User: The target is a DUF2384 domain-containing protein from Variovorax.

Target sequence: MDQAPTQRPLHDPAGQGTADHRRLAQQLCDVVDGREILSPAKFIEMVGMDLDSFASNAHVHRSTVIRAPGAESIQSHIRTSLQVLAAVTTVSGGALKSAVFWYRNEPLAPFNYKTAESLVAEGRAADVLNLLESYQAGFVG

Starting minibinder sequence: MSKEELAARVRILLGRIPKEIFKEAEDLSDLSIRELLELMEKLNEKIEKGEVSKYDDEDLIKYFYSLYPKIKELVKKEQ

This is the structural model for those sequences.
């Protein structure tokens, strides 16, 4: 059985990025050994990447992704990646596909033209979130 | 678009192509803009021959063709 999106009440503008993050996280939910995890397979499909790229970004072997998808390193990577994707969606007001394209392809000049995906893989998600926050402060449309 | 930004966009694009489809894009970090154009020309040949059909990323192919004429023009101007 696939999981259905969970509806939530309207929330204030300051919490919109959190709501988008929670909505995305619910789409990735899977149950393994009676525990809820964020599914790497569903994340891979959502972003349109392959397993080797995901494993490289999460700094694990591909076999770990297959055999231990609930590992903390994998779960932490997915959570952090979703934080950035949700923030992009919020700032752009766009569909998830547009946010994913930006995440993977937009070179960020302040960070030597690295992508958000690359920065997250380097443990620099906070830098991306700070950049997006500055856009929201001046870019509200 | 600056030369540096264009080169970065091209490196990112080429790096996303699976190596099963495009083995030539292994180490992009030190390539000149002219060398990046050579790789884009090779990828264009594969696209035109239908050799990338099982890698059907419409958005990425559209992005390729948005960058390809820009890099060709930049290299032409530097001659």
């Amino acid at each position: 059985m696939d999981q259905a999106p969970t509806q939530r009440p309207l929330h204030d503008p300051a919490g919109q990025g959190t709501a988008d993050h929670r909505r995305l996280a619910q789409q990735l939910c899977d149950v393994v050994d009676g525990r809820e995890i964020l599914s790497p397979a569903k994340f891979i499909e959502m972003v349109g990447m392959d397993l080797d790229s995901f494993a490289s970004n999460a700094h694990v072997h591909r076999s770990t992704v297959i055999r231990a998808p609930g590992a903390e390193s994998i779960q932490s990577h997915i959570r952090t990646s979703l934080q950035v994707l949700a923030a992009v969606t919020t700032v752009s007001g766009g569909a998830l596909k547009s946010a994913v394209f930006w995440y993977r392809n937009e070179p960020l000049a302040p960070f030597n033209y690295k992508t958000a995906e690359s920065l997250v893989a380097e443990g620099r998600a906070a830098d991306v979130l700070n950049l997006l926050e500055s856009y929201q402060a001046g870019f509200v449309g | 678009m600056s030369k540096e930004e264009l080169a970065a966009r091209v490196r990112i694009l080429l790096g996303r192509i699976p190596k099963e489809i495009f083995k030539e894009a292994e180490d992009l970090s030190d390539l000149s803009i002219r060398e990046l154009l050579e790789l884009m020309e090779k990828l264009n040949e594969k696209i035109e021959k239908g050799e990338v059909s099982k890698y059907d990323d419409e958005d990425l192919i559209k992005y390729f063709y948005s960058l390809y004429p820009k890099i060709k023009e930049l290299v032409k101007k530097e001659q």

Expert: All structures and binding effects here are model predictions, so experiments might show something different.

User: Does the binder gain affinity from I12→R with D30→S?

Expert: No, predicted affinity drops sharply. I12, in the binder's first helix, lies against target N105, P107 and T115, while loop residue D30 has no lasting contact. The mutant cannot be placed reliably. A long, charged arginine may suit that patch poorly, though neither edit is tested alone. The start remains the working design.

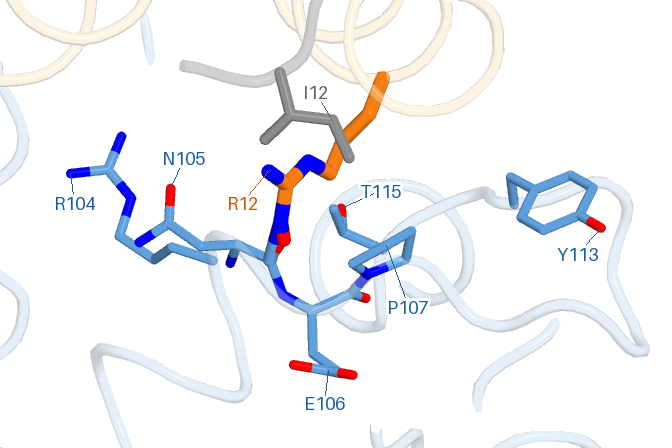
I12→R near target N105, P107 and T115, with the old side chain gray, the new one orange and target residues blue. In every panel, a dashed line is a polar contact in that particular model; some don't hold up in repeat predictions, and the text doesn't count them.

User: Does it hold the target differently with I12→L and D59→E?

Expert: Yes, it is predicted to lose much of its hold, with no dependable pose. Leucine keeps the hydrophobic character but moves the branch point, so shape may matter at position 12. Lengthening D59, which grazes target F101 from the third helix, could also contribute.

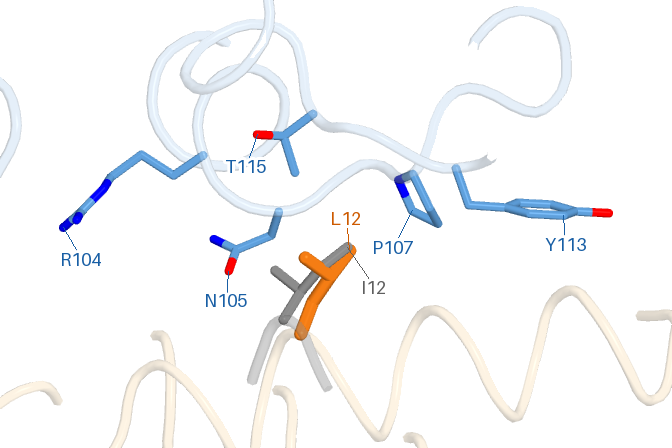
I12→L near target N105, P107 and T115.

User: Does it bind better with E4→D and Y63→H?

Expert: No, it is expected to bind worse. In the first helix, D4 still rests on target Y113 as E4 did. In the third, Y63 packed against target F101, a contact the smaller histidine loses here. That missing aromatic pairing is a plausible cause.

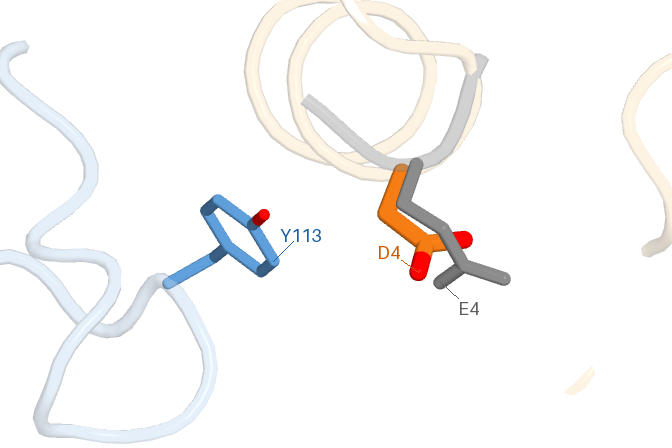
E4→D beside target Y113.

User: Is binding impaired by R9→T and L60→S?

Expert: Yes, severely in the prediction, which finds no convincing pose. First-helix R9 forms a salt bridge with target E106 and leans on P107; threonine lacks both the charge and the reach. Third-helix L60 has no stable target contact, though serine there might loosen the binder's fold.

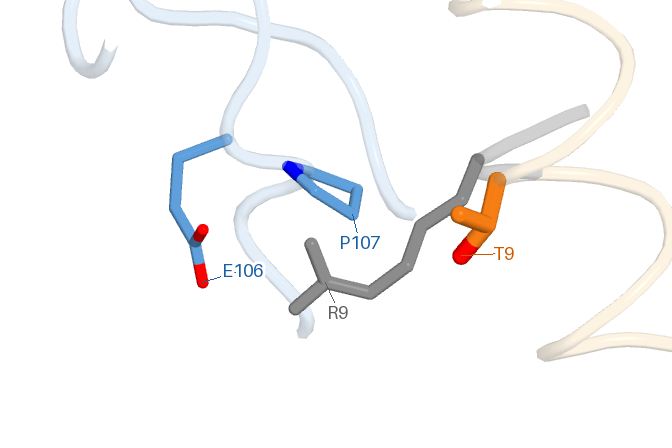
R9→T laid onto the earlier pose, near target E106 and P107.

User: Would it bind better or worse after I21→L and D56→F?

Expert: Better, by the prediction, so this mutant becomes the working design. Both positions lie in binder loops and make no persistent target contact before or after, leaving the gain without a direct explanation.

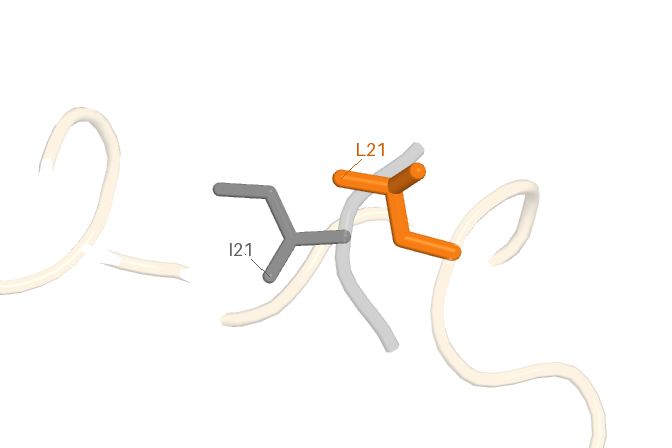
I21→L with the old binder laid onto the new pose, and no target residue close enough to draw.

User: Are S2→W and D59→Y likely to hurt the interaction?

Expert: Yes, the computed loss is large. In the working design, D59 forms a salt bridge with target K97 and packs on F101. Tyrosine only lies against K97, so the lost charge pair may matter. Near the binder's N-terminus, S2 brushed target Y113, but tryptophan finds no steady partner. Binder E5 also loses its contact with that ring.

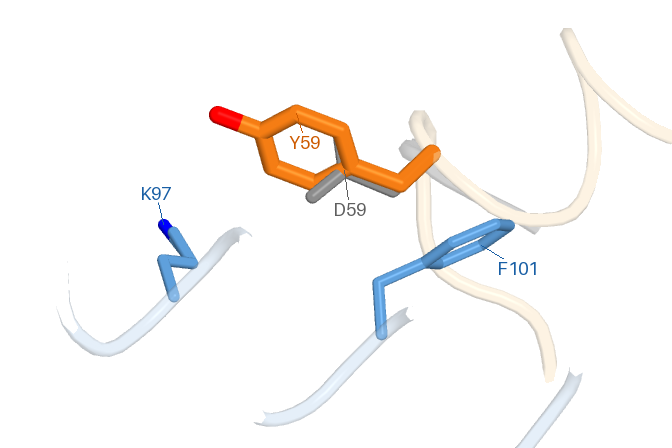
D59→Y beside target K97 and F101.

User: Do E4→D and R9→P raise affinity?

Expert: No, modelled affinity falls steeply and the pose becomes uncertain. An earlier mutant carrying D4 still reached target Y113, which makes proline the likelier cause. It cannot pair with target E106 and tends to disrupt helices.

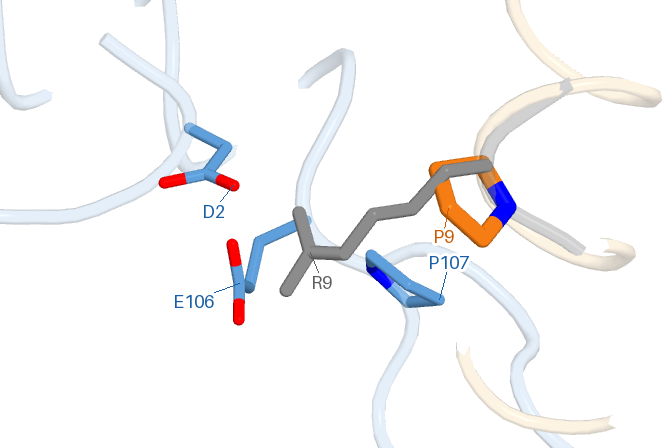
R9→P laid onto the earlier pose, near target E106 and P107.

User: Does its hold change with R9→K and I12→S?

Expert: Yes, the predicted hold is far weaker, with no trustworthy placement. Lysine keeps the charge that complements target E106, but lacks arginine's broad hydrogen-bonding tip. Serine removes most of the nonpolar surface that met target P107 and T115. Either could be responsible.

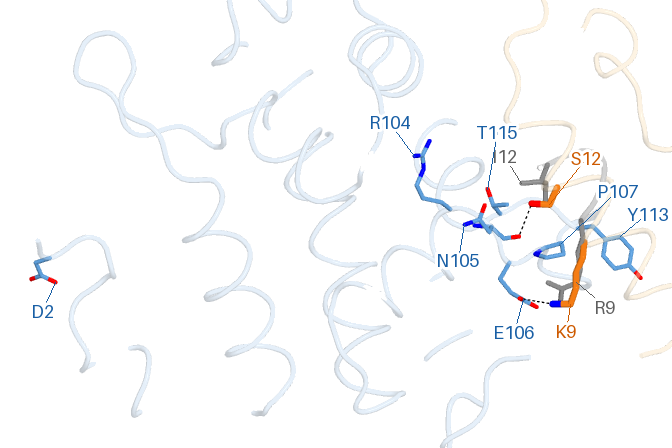
R9→K and I12→S near target E106, P107 and T115.

User: Does it bind better with E5→R and A8→Q?

Expert: No, the prediction is much worse. Both first-helix positions touch target Y113 before and after. R5 adds a salt bridge to target E106 and a hydrogen bond to the P107 backbone, and Q8 also reaches P107. However, binder D59 comes away from target F101. Perhaps the larger side chains shift the binder, gaining contacts on one helix at the other's expense.

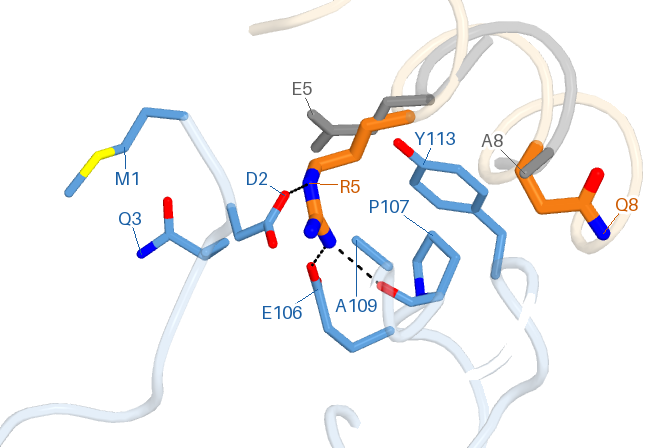
E5→R and A8→Q near target E106, P107 and Y113.

User: Do R16→K and L60→K impair binding?

Expert: Yes, predicted binding suffers badly. First-helix R16 packs against target R104 despite their like charges, and hydrogen-bonds to its backbone and to N105. Lysine keeps the R104 contacts but misses N105, suggesting arginine's forked tip is useful. K60 also gives up leucine's light touch on target F101 and N105, and binder D59 leaves F101.

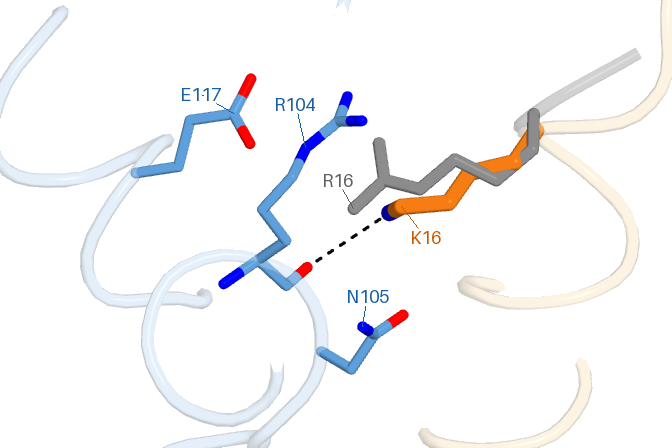
R16→K near target R104, N105 and E117.

User: Better or worse after E5→I and Y63→S?

Expert: Far worse, according to the prediction, and no clear pose emerges. Serine has no ring to lay against target F101, which could explain it, though replacing E5 beside target Y113 may contribute.

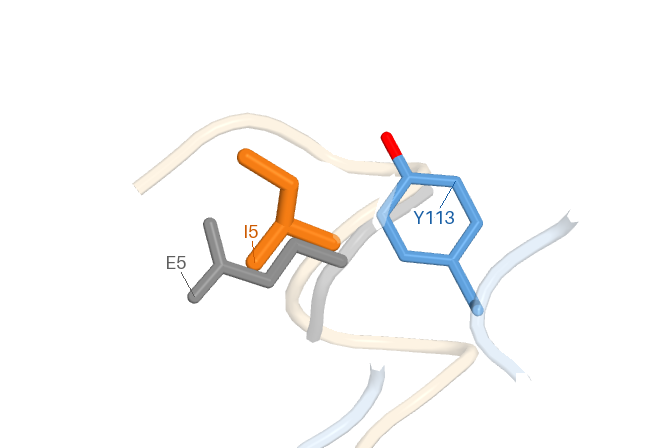
E5→I laid onto the earlier pose, beside target Y113.

User: Would E5→P and D59→M hurt the interaction?

Expert: Yes, they are expected to weaken it. P5 still touches target Y113 and M59 still meets F101, but neutral methionine cannot form the salt bridge to target K97. That loss, or proline straining the helix, may be the cost.

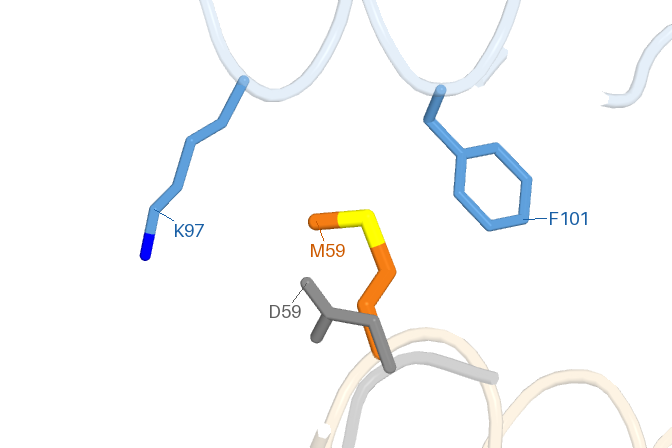
D59→M beside target K97 and F101.

User: Is there an affinity gain from L60→Y and Y63→H?

Expert: No, computed affinity goes down. Histidine does keep contact with target F101 here, but Y60 loses leucine's glancing contacts with F101 and N105, and binder D59 slips off F101 too. The fit around that ring seems easily disturbed.

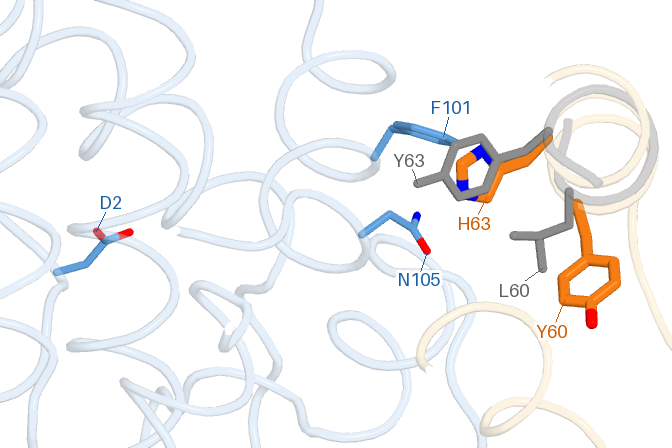
L60→Y and Y63→H near target F101 and N105.

User: Does it hold on any differently with E20→H and S29→K?

Expert: Yes, it is predicted to hold on better, and this mutant is the new working design. Neither loop position steadily touches the target before or after. Elsewhere, binder loop residue Y55 now settles against target G48, M49 and D50. The benefit may be indirect, and cannot be assigned to either edit.

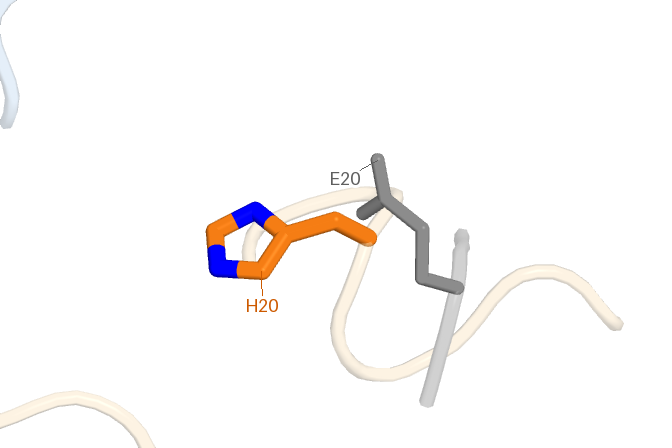
E20→H, with no target residue close enough to draw.

User: Does it bind better with R16→Q and Y63→F?

Expert: No, modelled binding is much worse, and the binder docks differently. Besides its contacts with target R104 and N105, R16 forms a salt bridge with E117 in the working design, which neutral glutamine cannot do. Q16 ends up against target L51, and F63 against target I66 instead of F101. Losing the arginine may unmoor the pose, though tyrosine's hydroxyl is gone too.

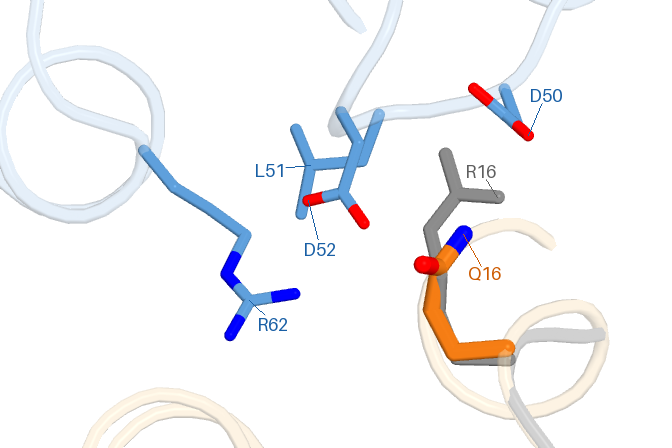
R16→Q with the old binder laid onto the new pose, near target D50, L51, D52 and R62.

User: Is binding impaired by A8→L and R16→Q?

Expert: Yes, heavily in the prediction, with no reliable pose. Leucine may crowd the space alanine fills beside target Y113. Both mutants carrying Q16 lose the original pose, which suggests arginine's polar contacts matter without isolating them.

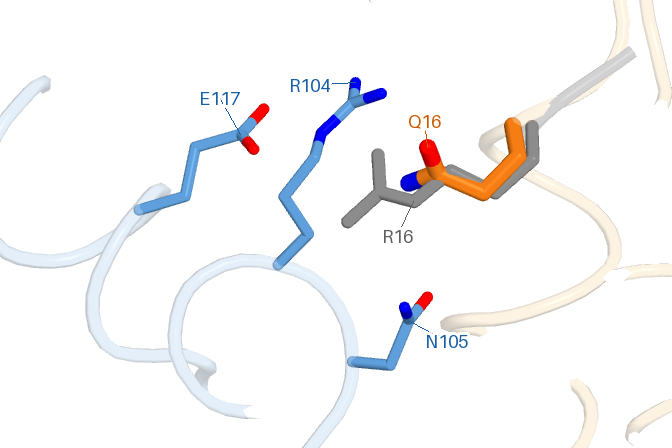
R16→Q laid onto the earlier pose, near target R104, N105 and E117.

User: Better or worse after E4→H and Y63→H?

Expert: Much worse, it is predicted, and the placement is uncertain. E4 rested on target Y113 and Y63 on F101. Other mutants carrying H63 kept a pose, so histidine at position 4 may add to the damage.

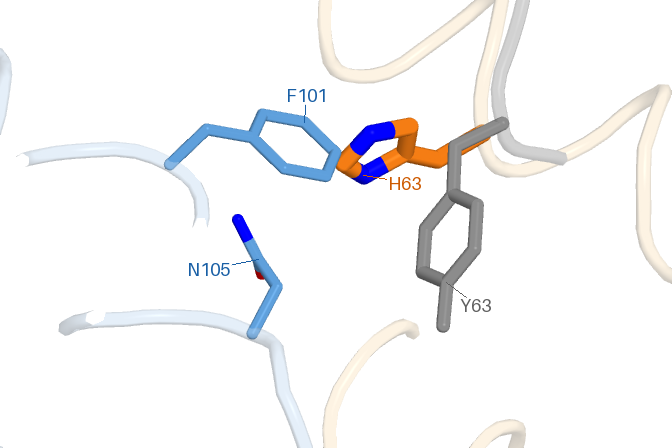
Y63→H laid onto the earlier pose, near target F101 and N105.

User: Which design is best overall?

Expert: The one carrying E20→H, I21→L, S29→K and D56→F, all in loops. It has a confident modelled interface and is predicted to bind far better than the start.

Final sequence: MSKEELAARVRILLGRIPKHLFKEAEDLKDLSIRELLELMEKLNEKIEKGEVSKYFDEDLIKYFYSLYPKIKELVKKEQ

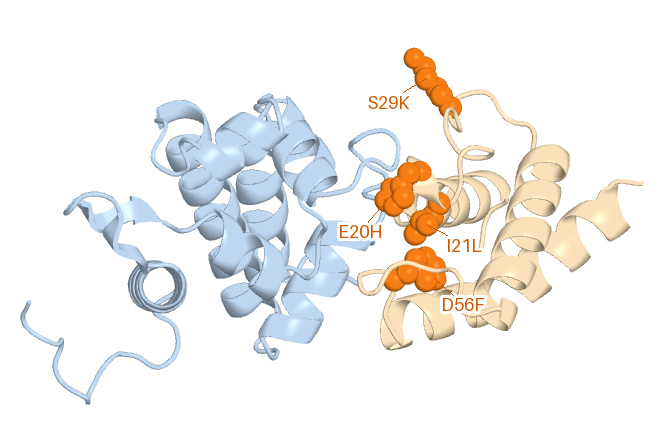
The final complex, with the target pale blue, the binder pale orange and side chains that differ from the start as orange spheres.

User: What does this target want from a binder?

Expert: The predictions favor a first helix with E4, E5 and a small A8 against target Y113, and a hydrophobic I12 against target N105, P107 and T115. They favor arginine at binder position 9 for target E106, and at 16 for target R104, N105 and E117. From the third helix, acidic D59 pairs with target K97 and joins aromatic Y63 on target F101, while binder Y55 covers target G48 to D50.

They disfavor replacing either arginine, neutralizing position 59, enlarging position 8, changing L60 or putting proline in the first helix. Even conservative swaps at the interface come with predicted losses, and both gains come from loop positions without steady target contacts. Because every mutant pairs two edits, each single-position preference remains an inference.